# Side-chain changes in a minibinder against a DUF2147 protein

The target was a DUF2147 domain-containing protein from Xanthomonadales, possibly just one domain of it. Its site combined a sheet surface, where aromatic and aliphatic side chains lay among charged ones, with a neighboring loop rich in valine and methionine.

Target sequence: MRSFVLLMFALLLPCGAYAQQASPIGQWRTIDDHSGKPRSIVEVYANADGSLSARILRLLDLSKGANPPCDACRGALHGRPVVGMVIAWGLHADDGGWSGGRILDPDNGKEYAVKFTPVDGGRKLEVRGYVGVPMVGRTQVWQRE

Starting 63-residue minibinder: MNMFGLFDENGKINLEVFFEQFEKRMKEFLRLKEKGELSPEQEARILKMFEDGLEFIKKELEQ

Structure prediction before any mutation:
Amino acid sequence: MRSFVLLMFALLLPCGAYAQQASPIGQWRTIDDHSGKPRSIVEVYANADGSLSARILRLLDLSKGANPPCDACRGALHGRPVVGMVIAWGLHADDGGWSGGRILDPDNGKEYAVKFTPVDGGRKLEVRGYVGVPMVGRTQVWQRE
Amino acid sequence: MNMFGLFDENGKINLEVFFEQFEKRMKEFLRLKEKGELSPEQEARILKMFEDGLEFIKKELEQ
Repeated sequence: MRSFVLLMFALLLPCGAYAQQASPIGQWRTIDDHSGKPRSIVEVYANADGSLSARILRLLDLSKGANPPCDACRGALHGRPVVGMVIAWGLHADDGGWSGGRILDPDNGKEYAVKFTPVDGGRKLEVRGYVGVPMVGRTQVWQRE
Repeated sequence: MNMFGLFDENGKINLEVFFEQFEKRMKEFLRLKEKGELSPEQEARILKMFEDGLEFIKKELEQ
């Protein structure tokens, strides 16, 4: 009896931390898929409505400085510093992933439709960006920090 | 180079990346079809996805 109760509590204790398990929420090292080099640290977080957003916490690629302005961005983001910028938004939960979102590339000002899929037990995040229709897309893999 | 490589230096769709991804997905589709792992509804949906992709690229090239 006492051992079964402890096993149940042990299983429930991991559930108490489940917000981070197999979830996009947290800090991610983004990887340039051509060079294999890390580019930035990005934080994925939940909004009050349950959707996910992501913001740049810092750059690891310092070729343009530690916090350059986004000259390629449009509208209100034009000229804004990239550190602290919200670059992804509107992701909502669906079949094993998070979809319906948008992601902005500060280097060229282009936006993509985006899906986040946690993989490798939540140690990696598949980030698929596409333009127009789902066929016109590509996937990056980010590493949990 | 941009985040997903989907745009060239002129801000146009990178056709090399598109056809690379198209081929990859077509190979996976044919593999699943050969193994009998697709329902008729899934097959039709995937074929429409390919058609929509080609139509999108055709429209981009007509600009």

Every structure and binding outcome here was computed, not measured. Each mutant was made from the best design so far, called the baseline, and compared with it.

## The binder's N-terminal loop and the target's sheet

What Leu6Asp + Phe18Gln did to predicted binding was reduce it sharply. Binder Leu6, in the N-terminal loop, had rested against target Tyr112 and Gly137, while Phe18 in helix 1 had covered target Val136. The mutant could not be placed reliably, plausibly because polar groups are costly to bury against such surfaces.

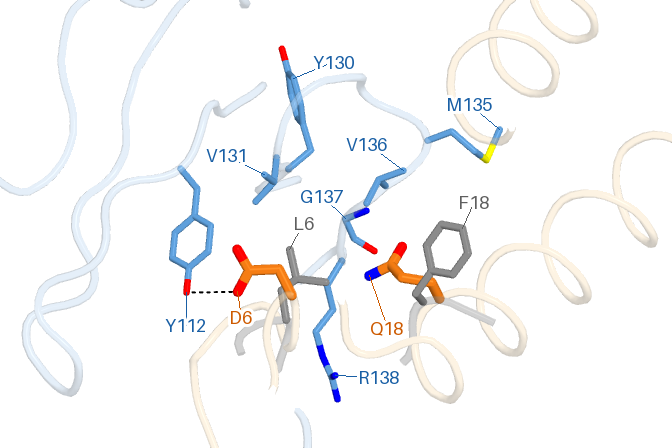
Leu6Asp + Phe18Gln near target Tyr112, Val136 and Gly137, with old side chains gray, new ones orange and target residues blue. Here and below, any dashes link polar atoms that lie close in one sampled model; the discussion ignores those that don't recur across predictions.

Phe4Leu + Gly11Glu was annotated as a far worse binder in the prediction. Binder Phe4 had nestled among target Ile103, Tyr112, Val127, Arg128, Gly129, Arg138 and Gln140, whereas loop residue Gly11 only grazed target Lys110. No dependable complex emerged. Leucine may have underfilled the ring's pocket, or losing glycine may have strained the loop.

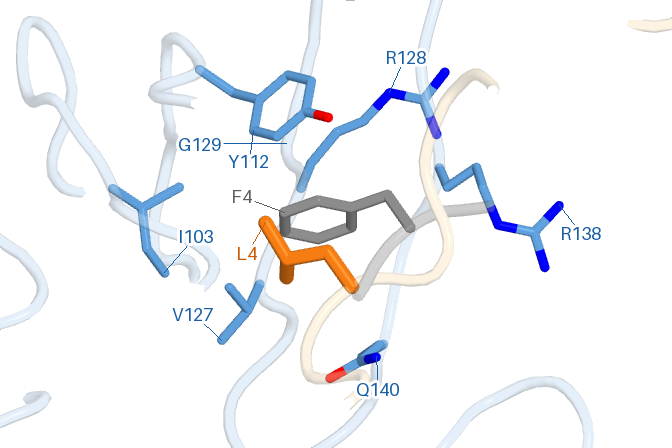
Phe4Leu among target Ile103, Tyr112, Arg138 and Gln140.

Judged against the baseline, Met3Ile + Asp52Tyr conferred greatly diminished predicted binding. Binder Met3 had touched target Ile103 and Asp105 and made backbone hydrogen bonds to Asp105 and Gln140. Asp52, in helix 2, had met target Val133. The mutant's placement was uncertain, but a β-branched residue at position 3 could have disturbed that backbone geometry.

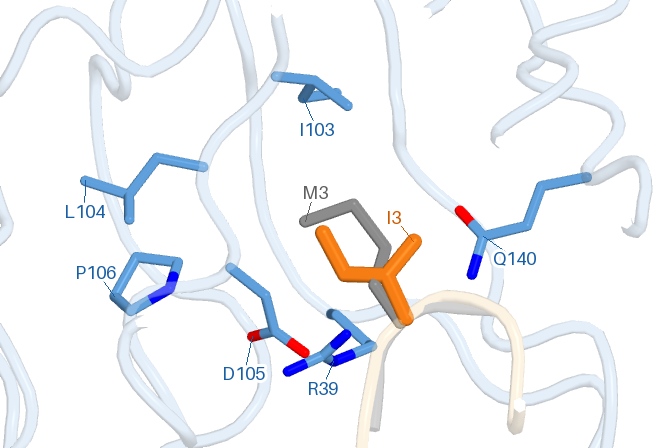
Met3Ile beside target Ile103, Asp105 and Gln140.

Per the model, Asn2Asp + Leu6His + Phe22Leu probably lowered affinity a great deal. Binder Asn2 had only brushed target Asp105, Asn108 and Tyr112, while Phe22 in helix 1 had leaned on target Met135. With no trustworthy structure, I could not separate repulsion from Asp105, a polar ring replacing binder Leu6 and thinner coverage of Met135.

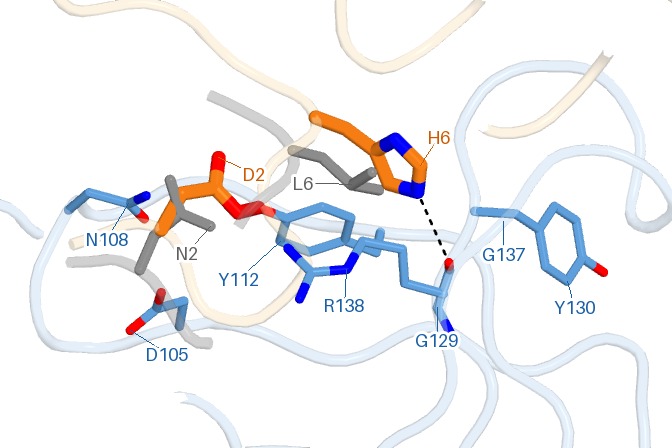
Asn2Asp + Leu6His near target Asp105, Asn108 and Tyr112.

The effect of Leu6Ser + Ile13Leu was a steep drop in computed binding. Binder loop residue Ile13 had lain against target Val131 and Val136. The mutant found no convincing docking position. Serine was probably too small and polar to cover target Tyr112, although the altered branching at binder position 13 may also have mattered.

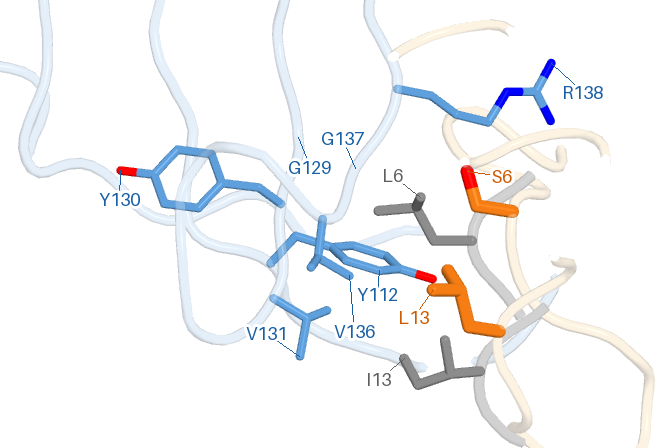
Leu6Ser + Ile13Leu with target Tyr112, Val131 and Val136.

Phe4Asp + Leu6Phe + Phe22Tyr was marked as a worse binder by the prediction. It exchanged the binder's pocket-filling ring for a carboxylate, added bulk by target Tyr112 and added a hydroxyl by target Met135. No reliable arrangement resulted, so contacts could not explain why the loss was milder than the earlier ones.

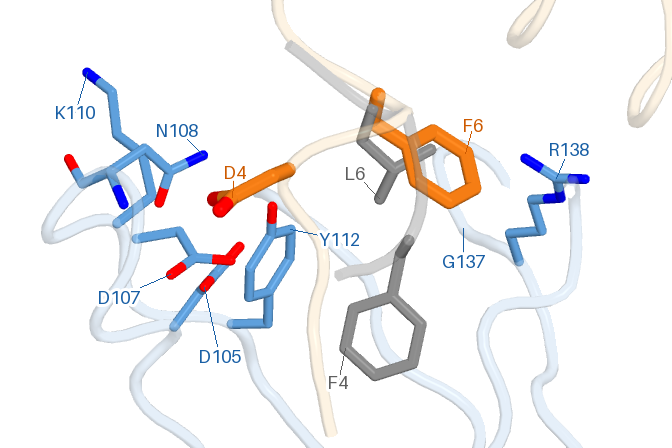
Phe4Asp + Leu6Phe laid onto the earlier design's pose, near target Asp105, Tyr112 and Arg138.

Compared with the baseline, Phe4Leu + Leu6Ile + Phe56Tyr gave much weaker modelled binding. Binder Phe56, in helix 2, had spanned target Val131, Gly132, Val133 and Val136, a patch with no polar side chain to welcome a hydroxyl. All three changes were conservative, yet the complex became uncertain, suggesting that shape mattered as well as hydrophobicity.

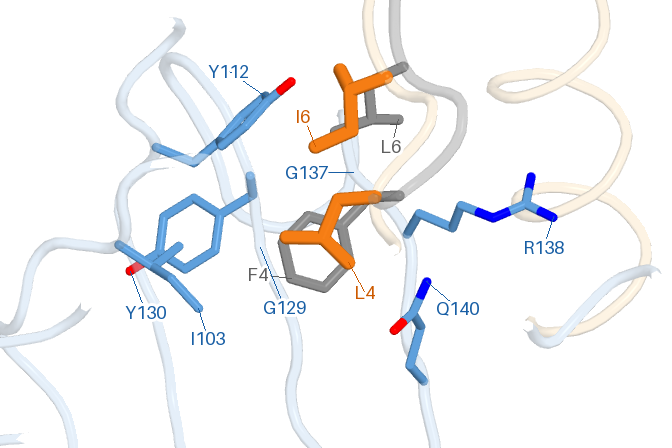
Phe4Leu + Leu6Ile beside target Ile103, Tyr112 and Arg138.

## The target's hydrophobic loop and the adjoining pocket

According to the model, Leu6Phe + Phe18Val probably lowered affinity. Binder Phe6 kept target Tyr112 and Gly137 and also reached Val131, Val136 and Arg138, while the smaller binder Val18 still met Val136. Binder Met1 and Met49 gained contacts too, but binder Phe4 lost target Ile103. The larger ring may have nudged its neighbor within the pocket, a reminder that extra contacts need not mean a better fit.

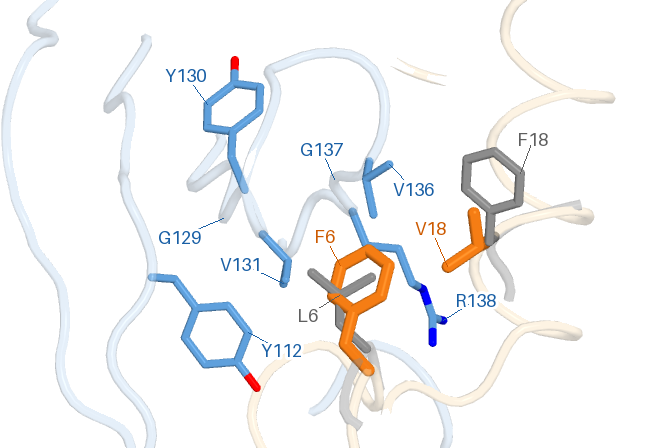
Leu6Phe + Phe18Val against target Tyr112, Val131 and Val136.

What Met3Val + Phe18Ile + Gln21Phe did was cut predicted binding severely. Binder Gln21, in helix 1, had sat at the fringe of target Arg128, Gly137 and Arg138. The mutant had no well-defined position. Possible causes were another β-branched residue at position 3, less bulk over target Val136 and a large nonpolar ring beside the arginines.

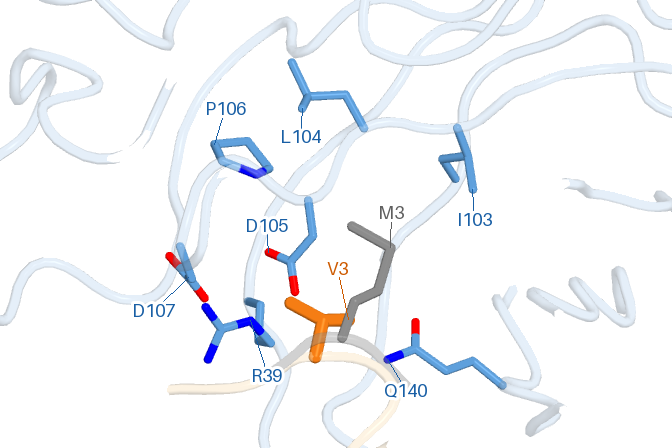
Met3Val near target Ile103, Asp105 and Gln140.

The computed verdict on Ile13Val + Phe50Ile was worse binding. One carbon shorter, binder Val13 lost target Val136 and scarcely reached Val131. In helix 2, Ile50 still met target Met135, as the phenylalanine had, but binder Asp52 left target Val133. Binder Gly11 gained a backbone hydrogen bond to target Lys110, and binder Val17 reached target Arg138, apparently without repaying the looser hold on the loop.

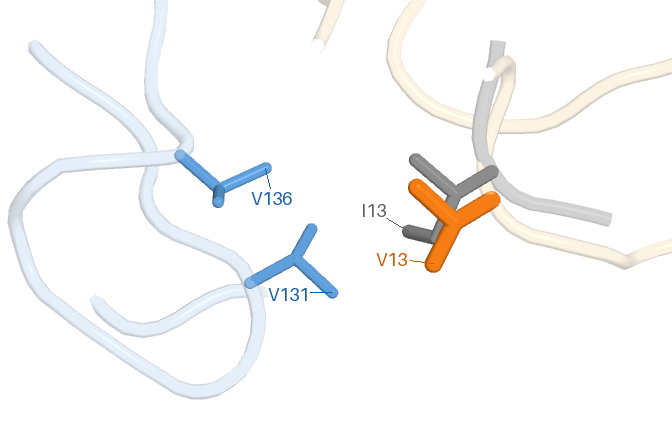
Ile13Val beside target Val131 and Val136.

Set against the baseline, Phe4Asp + Leu6Phe + Ile57Leu conferred diminished predicted binding. Binder Ile57, in helix 2, had made no consistent target contact, and the mutant could not be docked with confidence. I suspected the N-terminal changes, particularly the charge where a ring had met target Ile103 and Tyr112.

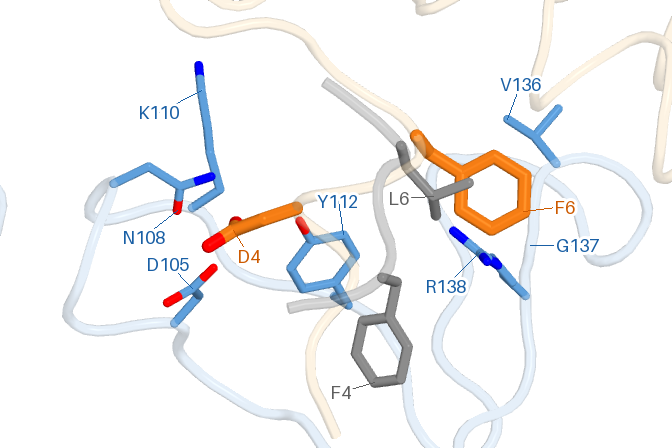
Phe4Asp + Leu6Phe laid onto the earlier design's pose, with target Tyr112, Val136 and Arg138.

Per the model, Met3Ile + Leu6Phe probably lowered affinity steeply. Binder positions 3 and 6 flanked the pocket-filling Phe4, one bonding to target Asp105 and Gln140 and the other lying on target Tyr112. No credible complex was obtained, perhaps because reshaping both flanks kept the loop from seating.

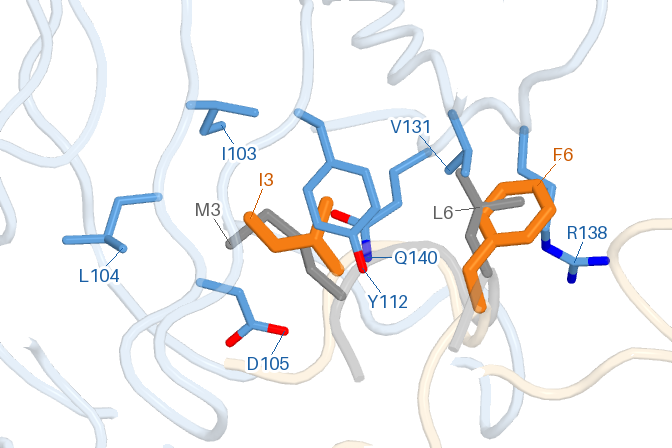
Met3Ile + Leu6Phe near target Asp105, Tyr112 and Gln140.

## Helix 1 and the binder's N-terminus

What Gln21Asp + Arg25Ile did to predicted binding was improve it, and this mutant replaced the starting design as the baseline. Binder Arg25 had touched target Met135 while holding a positive charge near target Arg128. Ile25 kept Met135 and added Met8 on the target's N-terminal helix. Asp21, replacing the marginal glutamine, formed a salt bridge with target Arg128 and touched the target's own Phe4. Binder Met49 also reached target Leu12. Turning repulsion into attraction was the likely benefit, though neither change was tested alone.

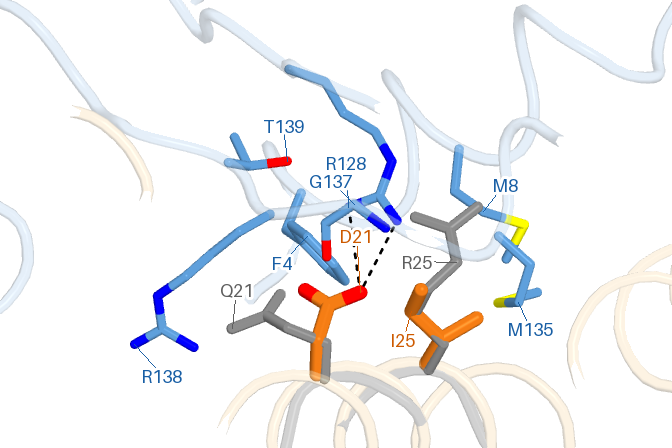
Gln21Asp + Arg25Ile near target Met8, Arg128 and Met135, with the old binder laid onto the new pose.

Asn2Leu + Phe7Tyr + Arg31Trp was annotated as a better binder in the prediction, and all three changes were carried forward. In the baseline, binder Asn2 had made a backbone hydrogen bond to target Asp107. Leu2 instead settled against target Thr30, Ile87 and Trp142. Binder Tyr7 retained the phenylalanine's contacts with target Lys110, Tyr112 and Val131, and neither residue at binder position 31 engaged the target steadily. The new nonpolar packing plausibly helped, even though binder Arg45 lost a hydrogen bond to the backbone of target Leu12.

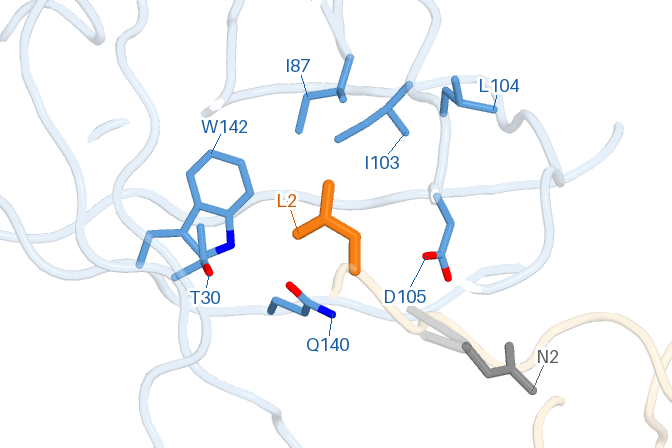
Asn2Leu near target Thr30, Ile87 and Trp142, with the old binder laid onto the new pose.

Judged against this baseline, Phe4Asp + Glu28His conferred far weaker predicted binding and was dropped. Binder Asp4 made only a backbone hydrogen bond to target Arg138, giving up the ring's packing. The binder shifted, its Met3 lost both backbone hydrogen bonds and its Leu6 left target Tyr112. Its first three residues found other contacts, and His28 reached target Val5 and Phe9, where the glutamate had held nothing. This suggested that the ring had kept the whole loop in register.

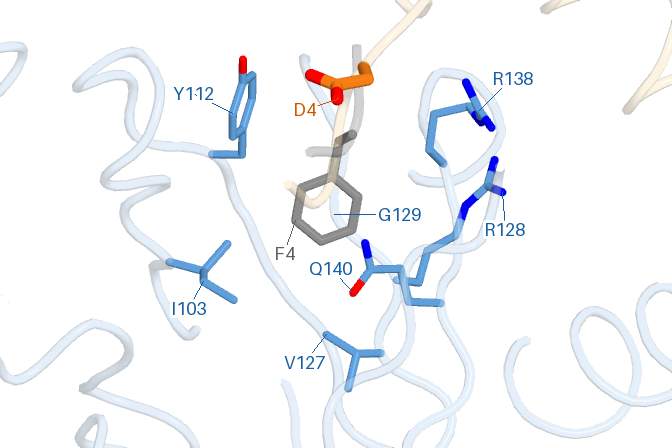
Phe4Asp among target Ile103, Tyr112, Gly129 and Arg138.

By the model's estimate, Leu2Phe + Ile25Ala + Trp31Arg probably lowered affinity greatly, leaving the baseline unchanged. Binder Phe2 lay on target Asp107 and Asn108, away from the leucine's patch. Ala25 touched target Met8 but lost Met135, and Arg31 brought a like charge near target Arg2. Each could have contributed, and binder Arg45 regaining target Leu12 did not compensate.

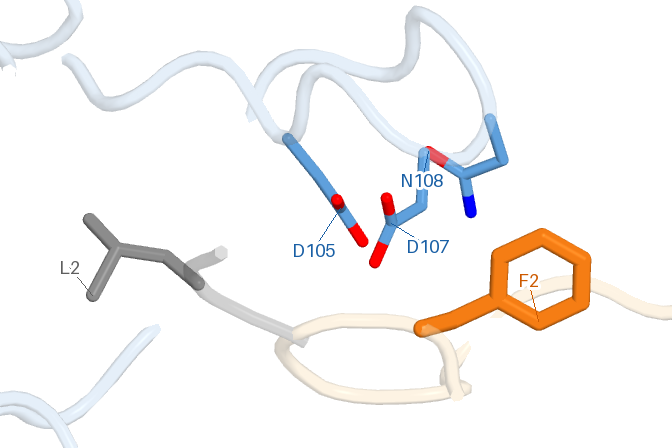
Leu2Phe near target Asp105, Asp107 and Asn108, with the old binder laid onto the new pose.

The effect of Glu20Trp + Met26Lys was to improve computed binding, and both changes were kept. Binder Glu20 had formed a salt bridge with target Arg138, and Trp20 lay against that arginine instead. Binder position 26 made no lasting contact before or after. Binder Phe4 lost target Gln140 but gained a backbone hydrogen bond to Arg138, while binder Met1 and Asp21 reached target Asp107 and Gly137, respectively. An indole offers arginine a broad face and possible cation–π attraction, which may have outweighed the salt bridge.

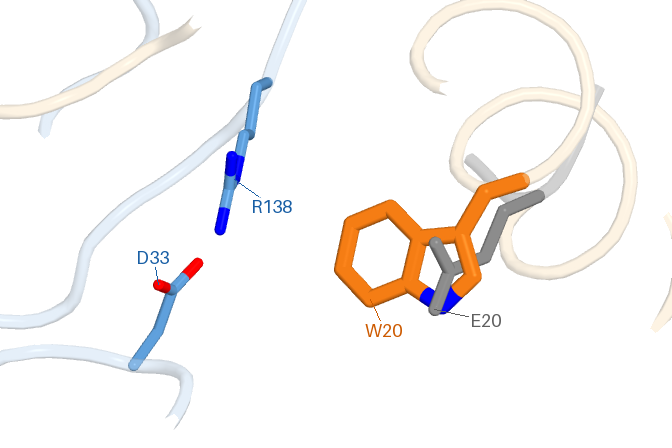
Glu20Trp beside target Asp33 and Arg138.

## The whole interface

The best design carried Asn2Leu + Phe7Tyr + Glu20Trp + Gln21Asp + Arg25Ile + Met26Lys + Arg31Trp. It was predicted to bind far better than the start, with a confidently modelled interface.

Final sequence: MLMFGLYDENGKINLEVFFWDFEKIKKEFLWLKEKGELSPEQEARILKMFEDGLEFIKKELEQ

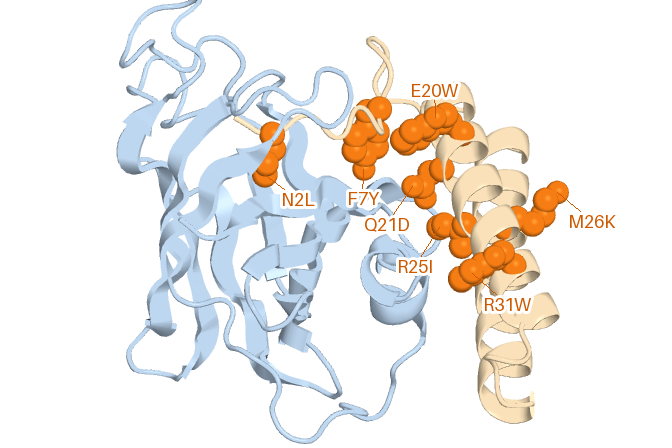
The final complex, with the target pale blue, the binder pale orange and side chains that differ from the start as orange spheres.

Because changes always came in groups, the preferences at single positions were inferences. The predictions favored a binder loop with Met3 bonded through its backbone to the target, Phe4 in the pocket by target Ile103 and Tyr112, and Leu6 and an aromatic residue at position 7 alongside. They also favored leucine at position 2.

Around the target's hydrophobic loop, they favored full-sized nonpolar side chains at binder Ile13, Phe18, Phe22, Phe50 and Phe56. On helix 1, they favored tryptophan at 20 against target Arg138, an acid at 21 facing target Arg128, and isoleucine at 25 bridging target Met135 and the target's N-terminal helix, which binder Leu32, Ile46 and Met49 also covered.

The predictions disfavored mutants with β-branching at binder position 3, a smaller or charged residue at 4, any tested replacement for Leu6, trimmed side chains over the hydrophobic loop, or positive charge beside the target's arginines.